Designing a minibinder against a DUF559 domain-containing protein

Target sequence, from a Pseudomonadota protein and possibly just one domain of it: MRLRENAKRLRSNMTDAEARIWYYLRGHRFMGLKFRRQKPVGPYIVDFVCLERFLVIELDGGQHQEQAERDRTRDRYLQARGFRVLRFWNHEVLGETEAVLEAIRLAVSPLP

Starting minibinder, 89 residues: MPRRRLSPAERRRLRRLLRRAARGEARPFLRFLRRHGVSFEEFEEATRPVAAAVTREELVALFEALIGSGDPRSTRYFVVFIRLWLRAQ

Structure prediction before any mutation:
Amino acid sequence: MRLRENAKRLRSNMTDAEARIWYYLRGHRFMGLKFRRQKPVGPYIVDFVCLERFLVIELDGGQHQEQAERDRTRDRYLQARGFRVLRFWNHEVLGETEAVLEAIRLAVSPLP
Amino acid sequence: MPRRRLSPAERRRLRRLLRRAARGEARPFLRFLRRHGVSFEEFEEATRPVAAAVTREELVALFEALIGSGDPRSTRYFVVFIRLWLRAQ
């Protein structure tokens, strides 16, 4: 398996929630910021990242107690390198899109 | 194990702690959420009465408190509160 080829395949098979968010983030549409999807950051491939603002966005199918420890390890890695991690459930993205976008806006905005 | 519902006194305390976090005092708020295992539904019910009164500046401070904790569950509490806040505006 080659990482580049897998990333290419994943980009062509987005979930509905991924497509919803990407529509708003792509092409510098979101506050003029560059977001990338399915981007390697260290040993992890993150769903979305804005490198300029050190923001990682992760979409989640919404349960998975078995994954809690892996999520904590992943989050610690990213946080140690200065990233904030916003984690949304897919149903939040689809059913509460405005709230999700506002959270992202706050995360990338300079503090007062 | 089923989560215990907050008592009326605990709900009042959660609301007070939220307002303190919105002014920069985040640790007691985060500790309360963790200690009581507050569900997202209970958080929504308890905090709905105060959402209209939260200013945008306070919302920013609350965001920094929750996201600065490094706990991804805090992101989900914040999404719940943003929804309430947006609908109250």

The site combined target strands, carrying Leu86, Phe88 and Trp89, with a helix presenting Ala99, Ala103, Leu106 and Ala107. Helices 4 and 5 of the starting binder covered this hydrophobic surface and formed salt bridges with the target's Asp60, Arg84, Glu96 and Glu102. Every structure and binding outcome here was computed, not measured.

1. Thr75→Asn, in binder helix 5, left predicted binding about the same. Threonine had rested against target Leu86 and Phe88, whereas asparagine hydrogen-bonded to the backbone of target Arg87. Trading packing for a polar bond seems to have come out even, and the starting design stayed.

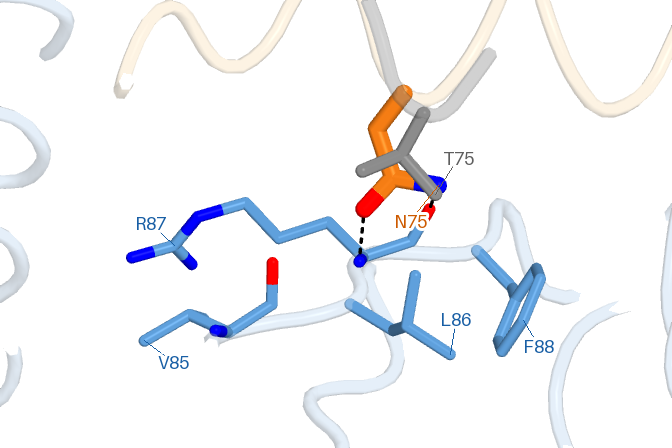
Binder Thr75→Asn beside target Leu86, Arg87 and Phe88, with the old side chain gray, the new one orange and target residues blue. Each close-up shows one of several predicted models, with close polar atoms joined by dashes; the text goes by what most predictions agree on, which may be fewer bonds.

2. Arg56→Asn + Ile82→Trp + Arg83→Lys, spanning helices 4 and 5, underperformed badly in silico. The two arginines had paired with target Glu102 and Glu96, and the isoleucine had fitted against target Ala99, Glu102 and Ala103. The candidate could not be placed reliably on the target. A lost charge or an oversized ring could be responsible, but the edits' effects could not be separated.

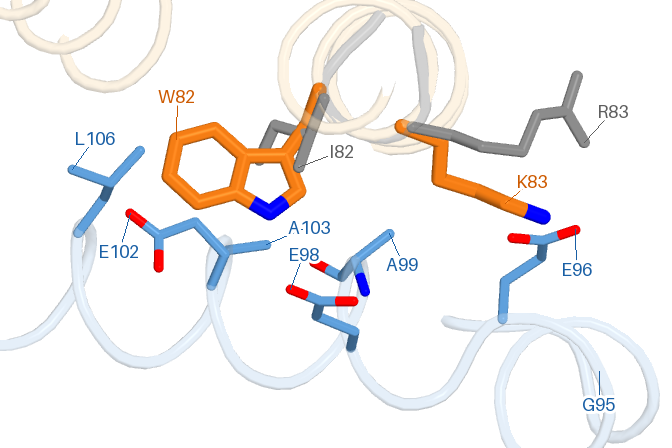
Binder Ile82→Trp + Arg83→Lys, laid onto the earlier design's pose near target Glu96, Ala99, Glu102 and Ala103.

3. Phe63→Tyr, in helix 4, was predicted to impair binding. Phenylalanine had nestled among target Leu86, Leu106 and Ala107, and the tyrosine version had no trustworthy pose. A hydroxyl is costly to strip of water, which may make it a poor fit among such greasy neighbors.

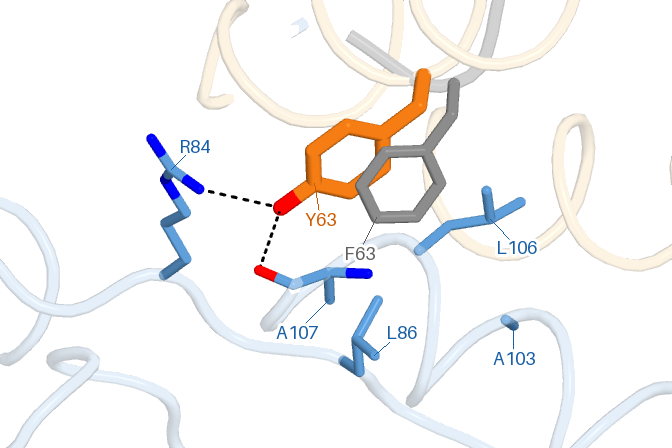
Binder Phe63→Tyr with target Leu86, Leu106 and Ala107.

4. With Ile82→Leu, in helix 5, predicted affinity held about level. Leucine met the same target residues as its isomer, namely Ala99, Glu102 and Ala103, while binder Leu59 lost touch with target Leu106. The starting sequence remained the best design so far.

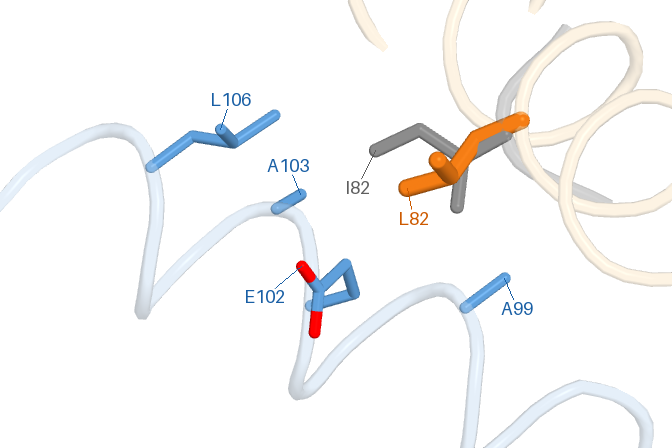
Binder Ile82→Leu facing target Ala99, Glu102 and Ala103.

5. Val79→Asn, also in helix 5, outperformed the starting design in silico. Valine had simply leaned on target Phe88 and Glu92. Asparagine kept the Phe88 contact and hydrogen-bonded to Glu92 and the backbone of target Arg87, probably helping by satisfying polar groups that valine could not. Elsewhere, binder Pro72 reached target Arg72, and binder Ile82 drew away from target Ala99. The edit was carried forward.

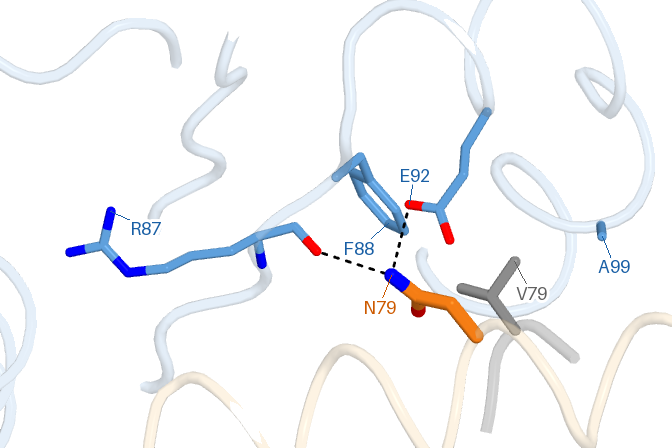
Binder Val79→Asn among target Arg87, Phe88 and Glu92.

6. For Glu44→Arg + Thr75→Asn + Arg76→Tyr, the predicted effect was strongly positive. Position 44, in helix 3, made no lasting target contact with either side chain. In helix 5, Thr75 had only grazed the target, while Asn75 lay against target Leu86 and Arg87 and bonded to the latter's backbone. Tyr76 gave up arginine's salt bridge to target Asp60 but added Phe88 to its contacts with target Arg87 and Trp89. Binder Phe63 and Ile67 also gained contact with target Arg84. A closer fit along the strands is a plausible reason, though this candidate alone could not apportion credit. All three edits were kept.

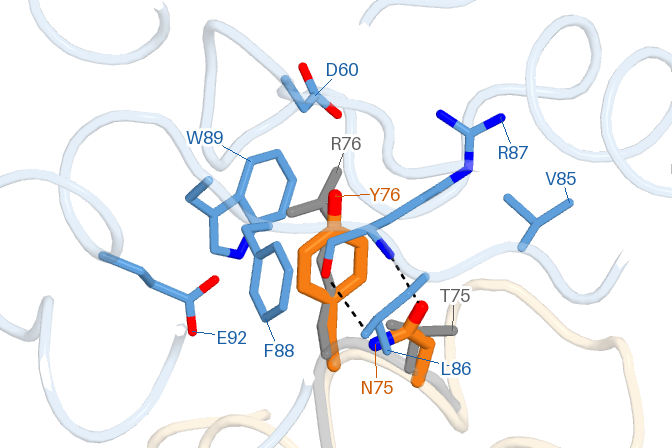
Binder Thr75→Asn + Arg76→Tyr with target Asp60, Leu86, Arg87, Phe88 and Trp89.

7. Phe78→Tyr, in helix 5, made predicted affinity fall sharply. The original ring had pressed against target Leu106, and no dependable pose emerged after the edit. The added hydroxyl may have disturbed a snug nonpolar contact. Phenylalanine stayed.

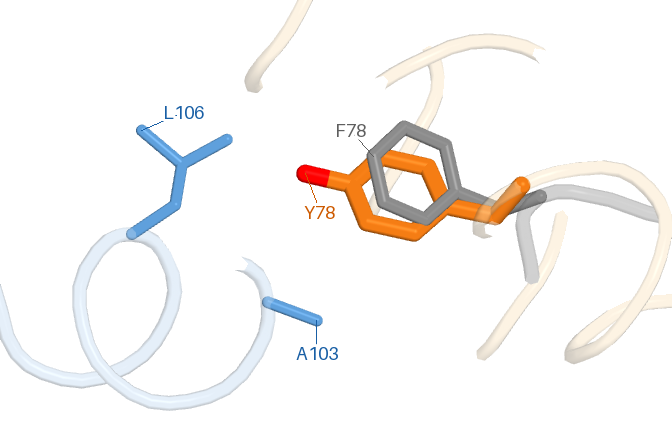
Binder Phe78→Tyr next to target Ala103 and Leu106.

8. Arg3→Gln, in a loop near the binder's amino terminus, had an essentially neutral predicted effect. Neither residue engaged the target consistently, which fits that result. Binder Glu64 lost its contact with target Leu111 at no apparent cost, and the edit was not adopted.

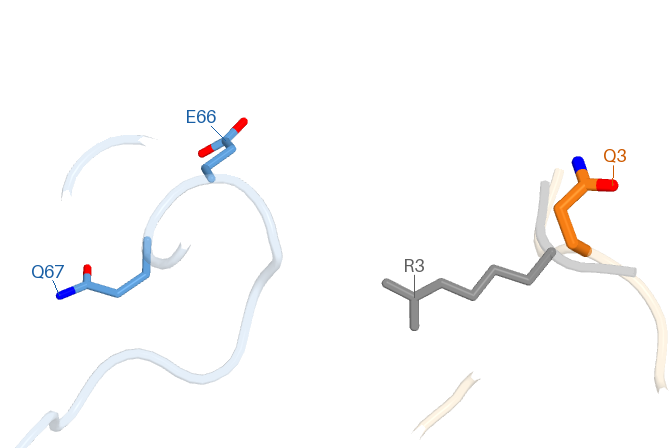
Binder Arg3→Gln, with target Glu66 and Gln67 drawn.

9. Phe63→Tyr, now made on the design from candidate 6, underperformed it by a wide margin in silico. Phenylalanine had touched target Arg84, Leu106 and Ala107, but tyrosine retained only Ala107, and binder Ile67 also came away from target Arg84. The hydroxyl apparently unsettled the local packing, and the edit was dropped.

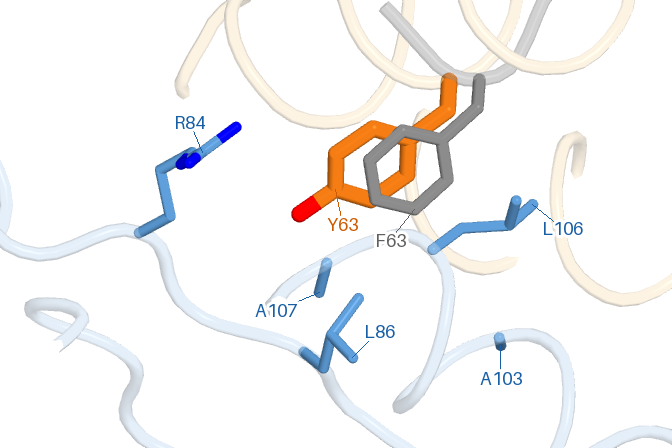
Binder Phe63→Tyr near target Arg84, Leu106 and Ala107.

10. Arg87→Lys, in binder helix 5, made little difference to predicted binding. Arginine had formed a salt bridge with target Glu96, which lysine only brushed. That particular bridge therefore seemed to contribute little. The best design so far was unchanged.

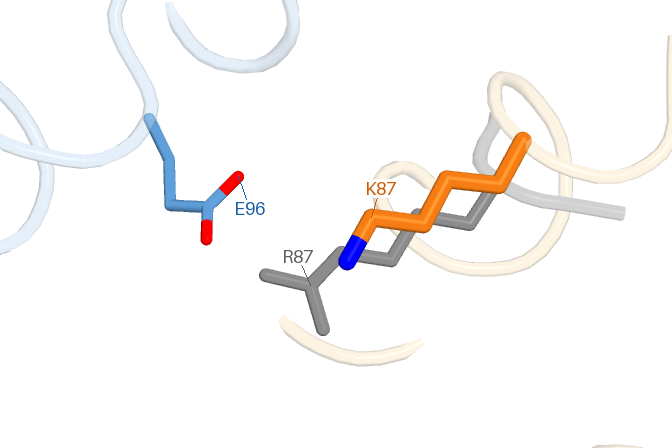
Binder Arg87→Lys opposite target Glu96.

11. Ile82→Leu, this time on the design from candidate 6, was predicted to improve binding. Here isoleucine reached only target Glu102 and Ala103, and leucine added Ala99. That may explain the contrast with candidate 4, where isoleucine already touched Ala99 and the different branching had nothing to recover. Binder Leu59 lost contact with target Leu106, as did binder Leu86 with target Glu98, but this became the best design so far.

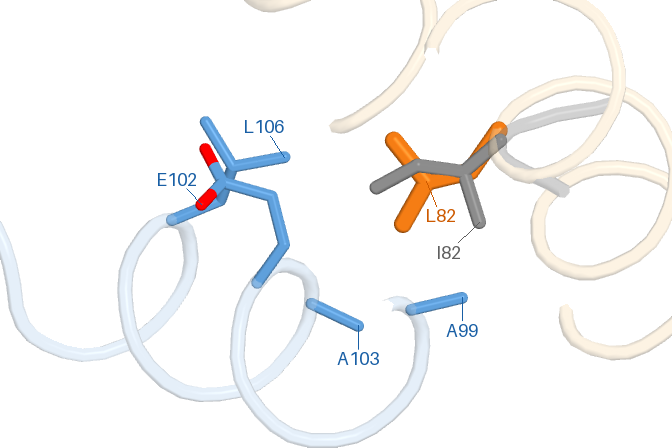
Binder Ile82→Leu alongside target Ala99, Glu102, Ala103 and Leu106.

12. The reversion Tyr76→Arg had a negative predicted effect. In the best design so far, tyrosine hydrogen-bonded to target Asp60 and lay across target Arg87, Phe88 and Trp89. Arginine restored the Asp60 salt bridge but kept only the Trp89 packing, and binder Asn79 lost its bond to target Glu92. This single edit supported a role for tyrosine in candidate 6, likely because it offers both a broad ring and a polar tip. Tyrosine was retained.

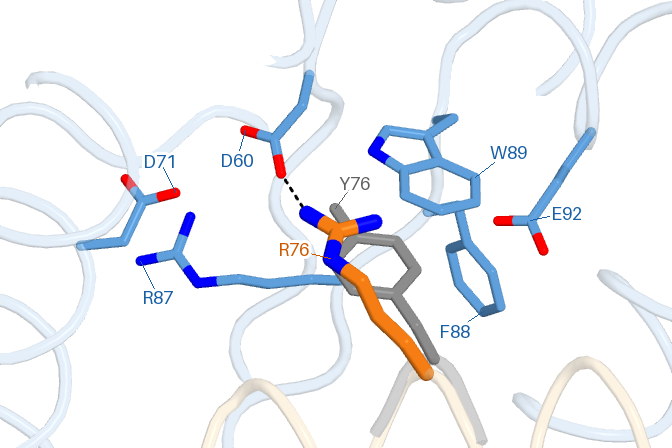
Binder Tyr76→Arg with target Asp60, Arg87, Phe88 and Trp89.

13. When Phe63→Tyr was made on the design from candidate 11, predicted affinity fell steeply. Tyrosine kept the contacts with target Arg84, Leu106 and Ala107 and even hydrogen-bonded to Arg84, while binder Arg83 lost touch with target Ala99. These contacts do not explain so large a drop, although the cost of burying a hydroxyl would fit all three attempts. The edit was discarded.

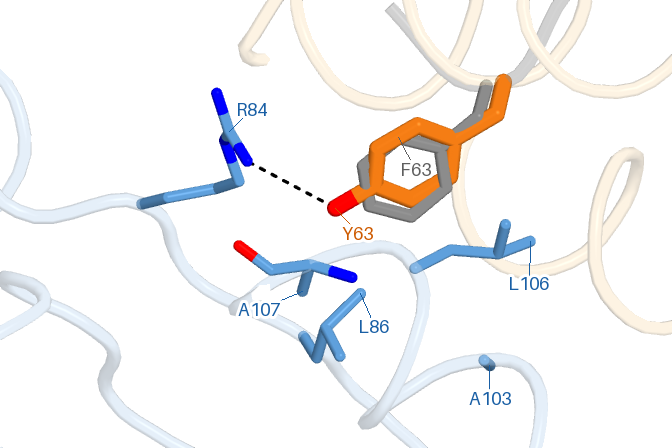
Binder Phe63→Tyr amid target Arg84, Leu86, Leu106 and Ala107.

14. Gly70→Ser, in the loop between helices 4 and 5, underperformed in silico. Glycine had skimmed target Gln79, and serine made only glancing contact with target Arg72 and Gln79. The contacts offer no clear cause, but the loop may need glycine's backbone freedom. Glycine stayed.

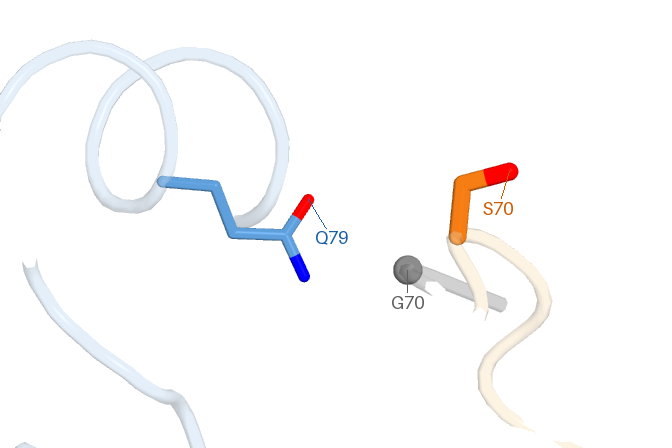
Binder Gly70→Ser near target Gln79.

15. Ile67→Gln, in helix 4, was predicted to impair binding severely. Isoleucine had sat against target Arg84 and Leu86. Glutamine instead touched target Val85, hydrogen-bonded to its backbone, and made a backbone hydrogen bond with target Gln79. Binder Arg34 also came close to the like-charged target Arg72. The new bonds probably could not repay the lost hydrophobic packing and possible repulsion, and the edit was rejected.

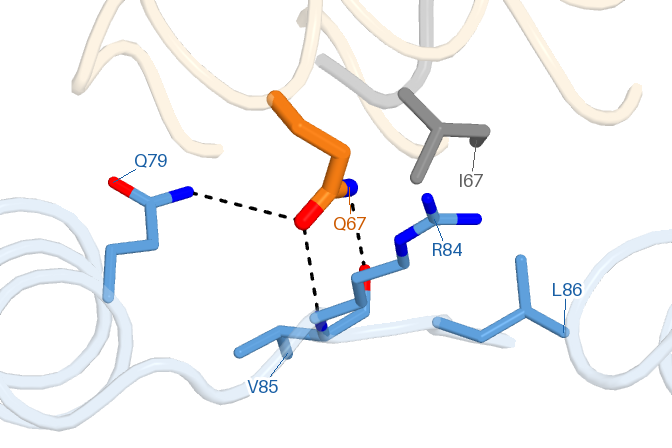
Binder Ile67→Gln with target Gln79, Arg84, Val85 and Leu86.

16. For Arg56→Thr, in helix 4, the predicted effect was strongly negative. Arginine had formed a salt bridge with target Glu102, which short, neutral threonine cannot do, and the candidate's pose was uncertain. This suggests that the charge pair matters, and that losing it may also have hurt candidate 2. Arginine was kept.

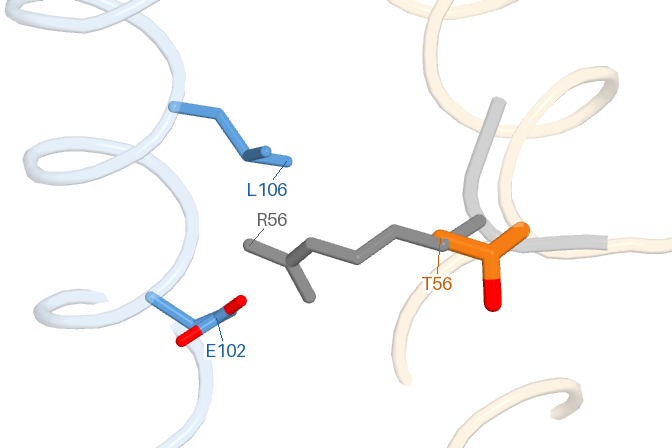
Binder Arg56→Thr beside target Glu102 and Leu106.

The best design overall was candidate 11, which carried Glu44→Arg + Thr75→Asn + Arg76→Tyr + Val79→Asn + Ile82→Leu. It far outperformed the start in silico, and its interface was modelled with confidence.

Final sequence: MPRRRLSPAERRRLRRLLRRAARGEARPFLRFLRRHGVSFEEFREATRPVAAAVTREELVALFEALIGSGDPRSNYYFNVFLRLWLRAQ

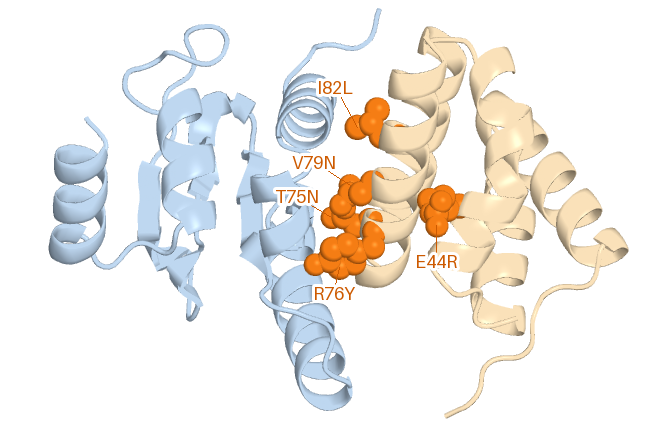
The final complex, with the target pale blue, the binder pale orange and side chains that differ from the start as orange spheres.

What does this target want from a binder? Over its hydrophobic surface, the predictions favor nonpolar side chains: binder Phe63 and Phe78 against target Leu106, Ile67 against target Arg84 and Leu86, and Leu82 reaching target Ala99 and Ala103. Along the target strand from Arg87 to Trp89, they favor side chains that both pack and hydrogen-bond, notably binder Tyr76 and Asn79. Binder Asn75 fits that pattern too, though it was neutral when tried alone. Among the charges, binder Arg56 opposite target Glu102 appears important, whereas binder Arg87 tolerated lysine.

The predictions disfavor tyrosine at binder positions 63 and 78, glutamine at 67, serine in place of Gly70, a return to arginine at 76, and a short neutral residue at 56. They favor new hydrogen bonds where packing is preserved along the strand, and leaving the hydrophobic anchors nonpolar.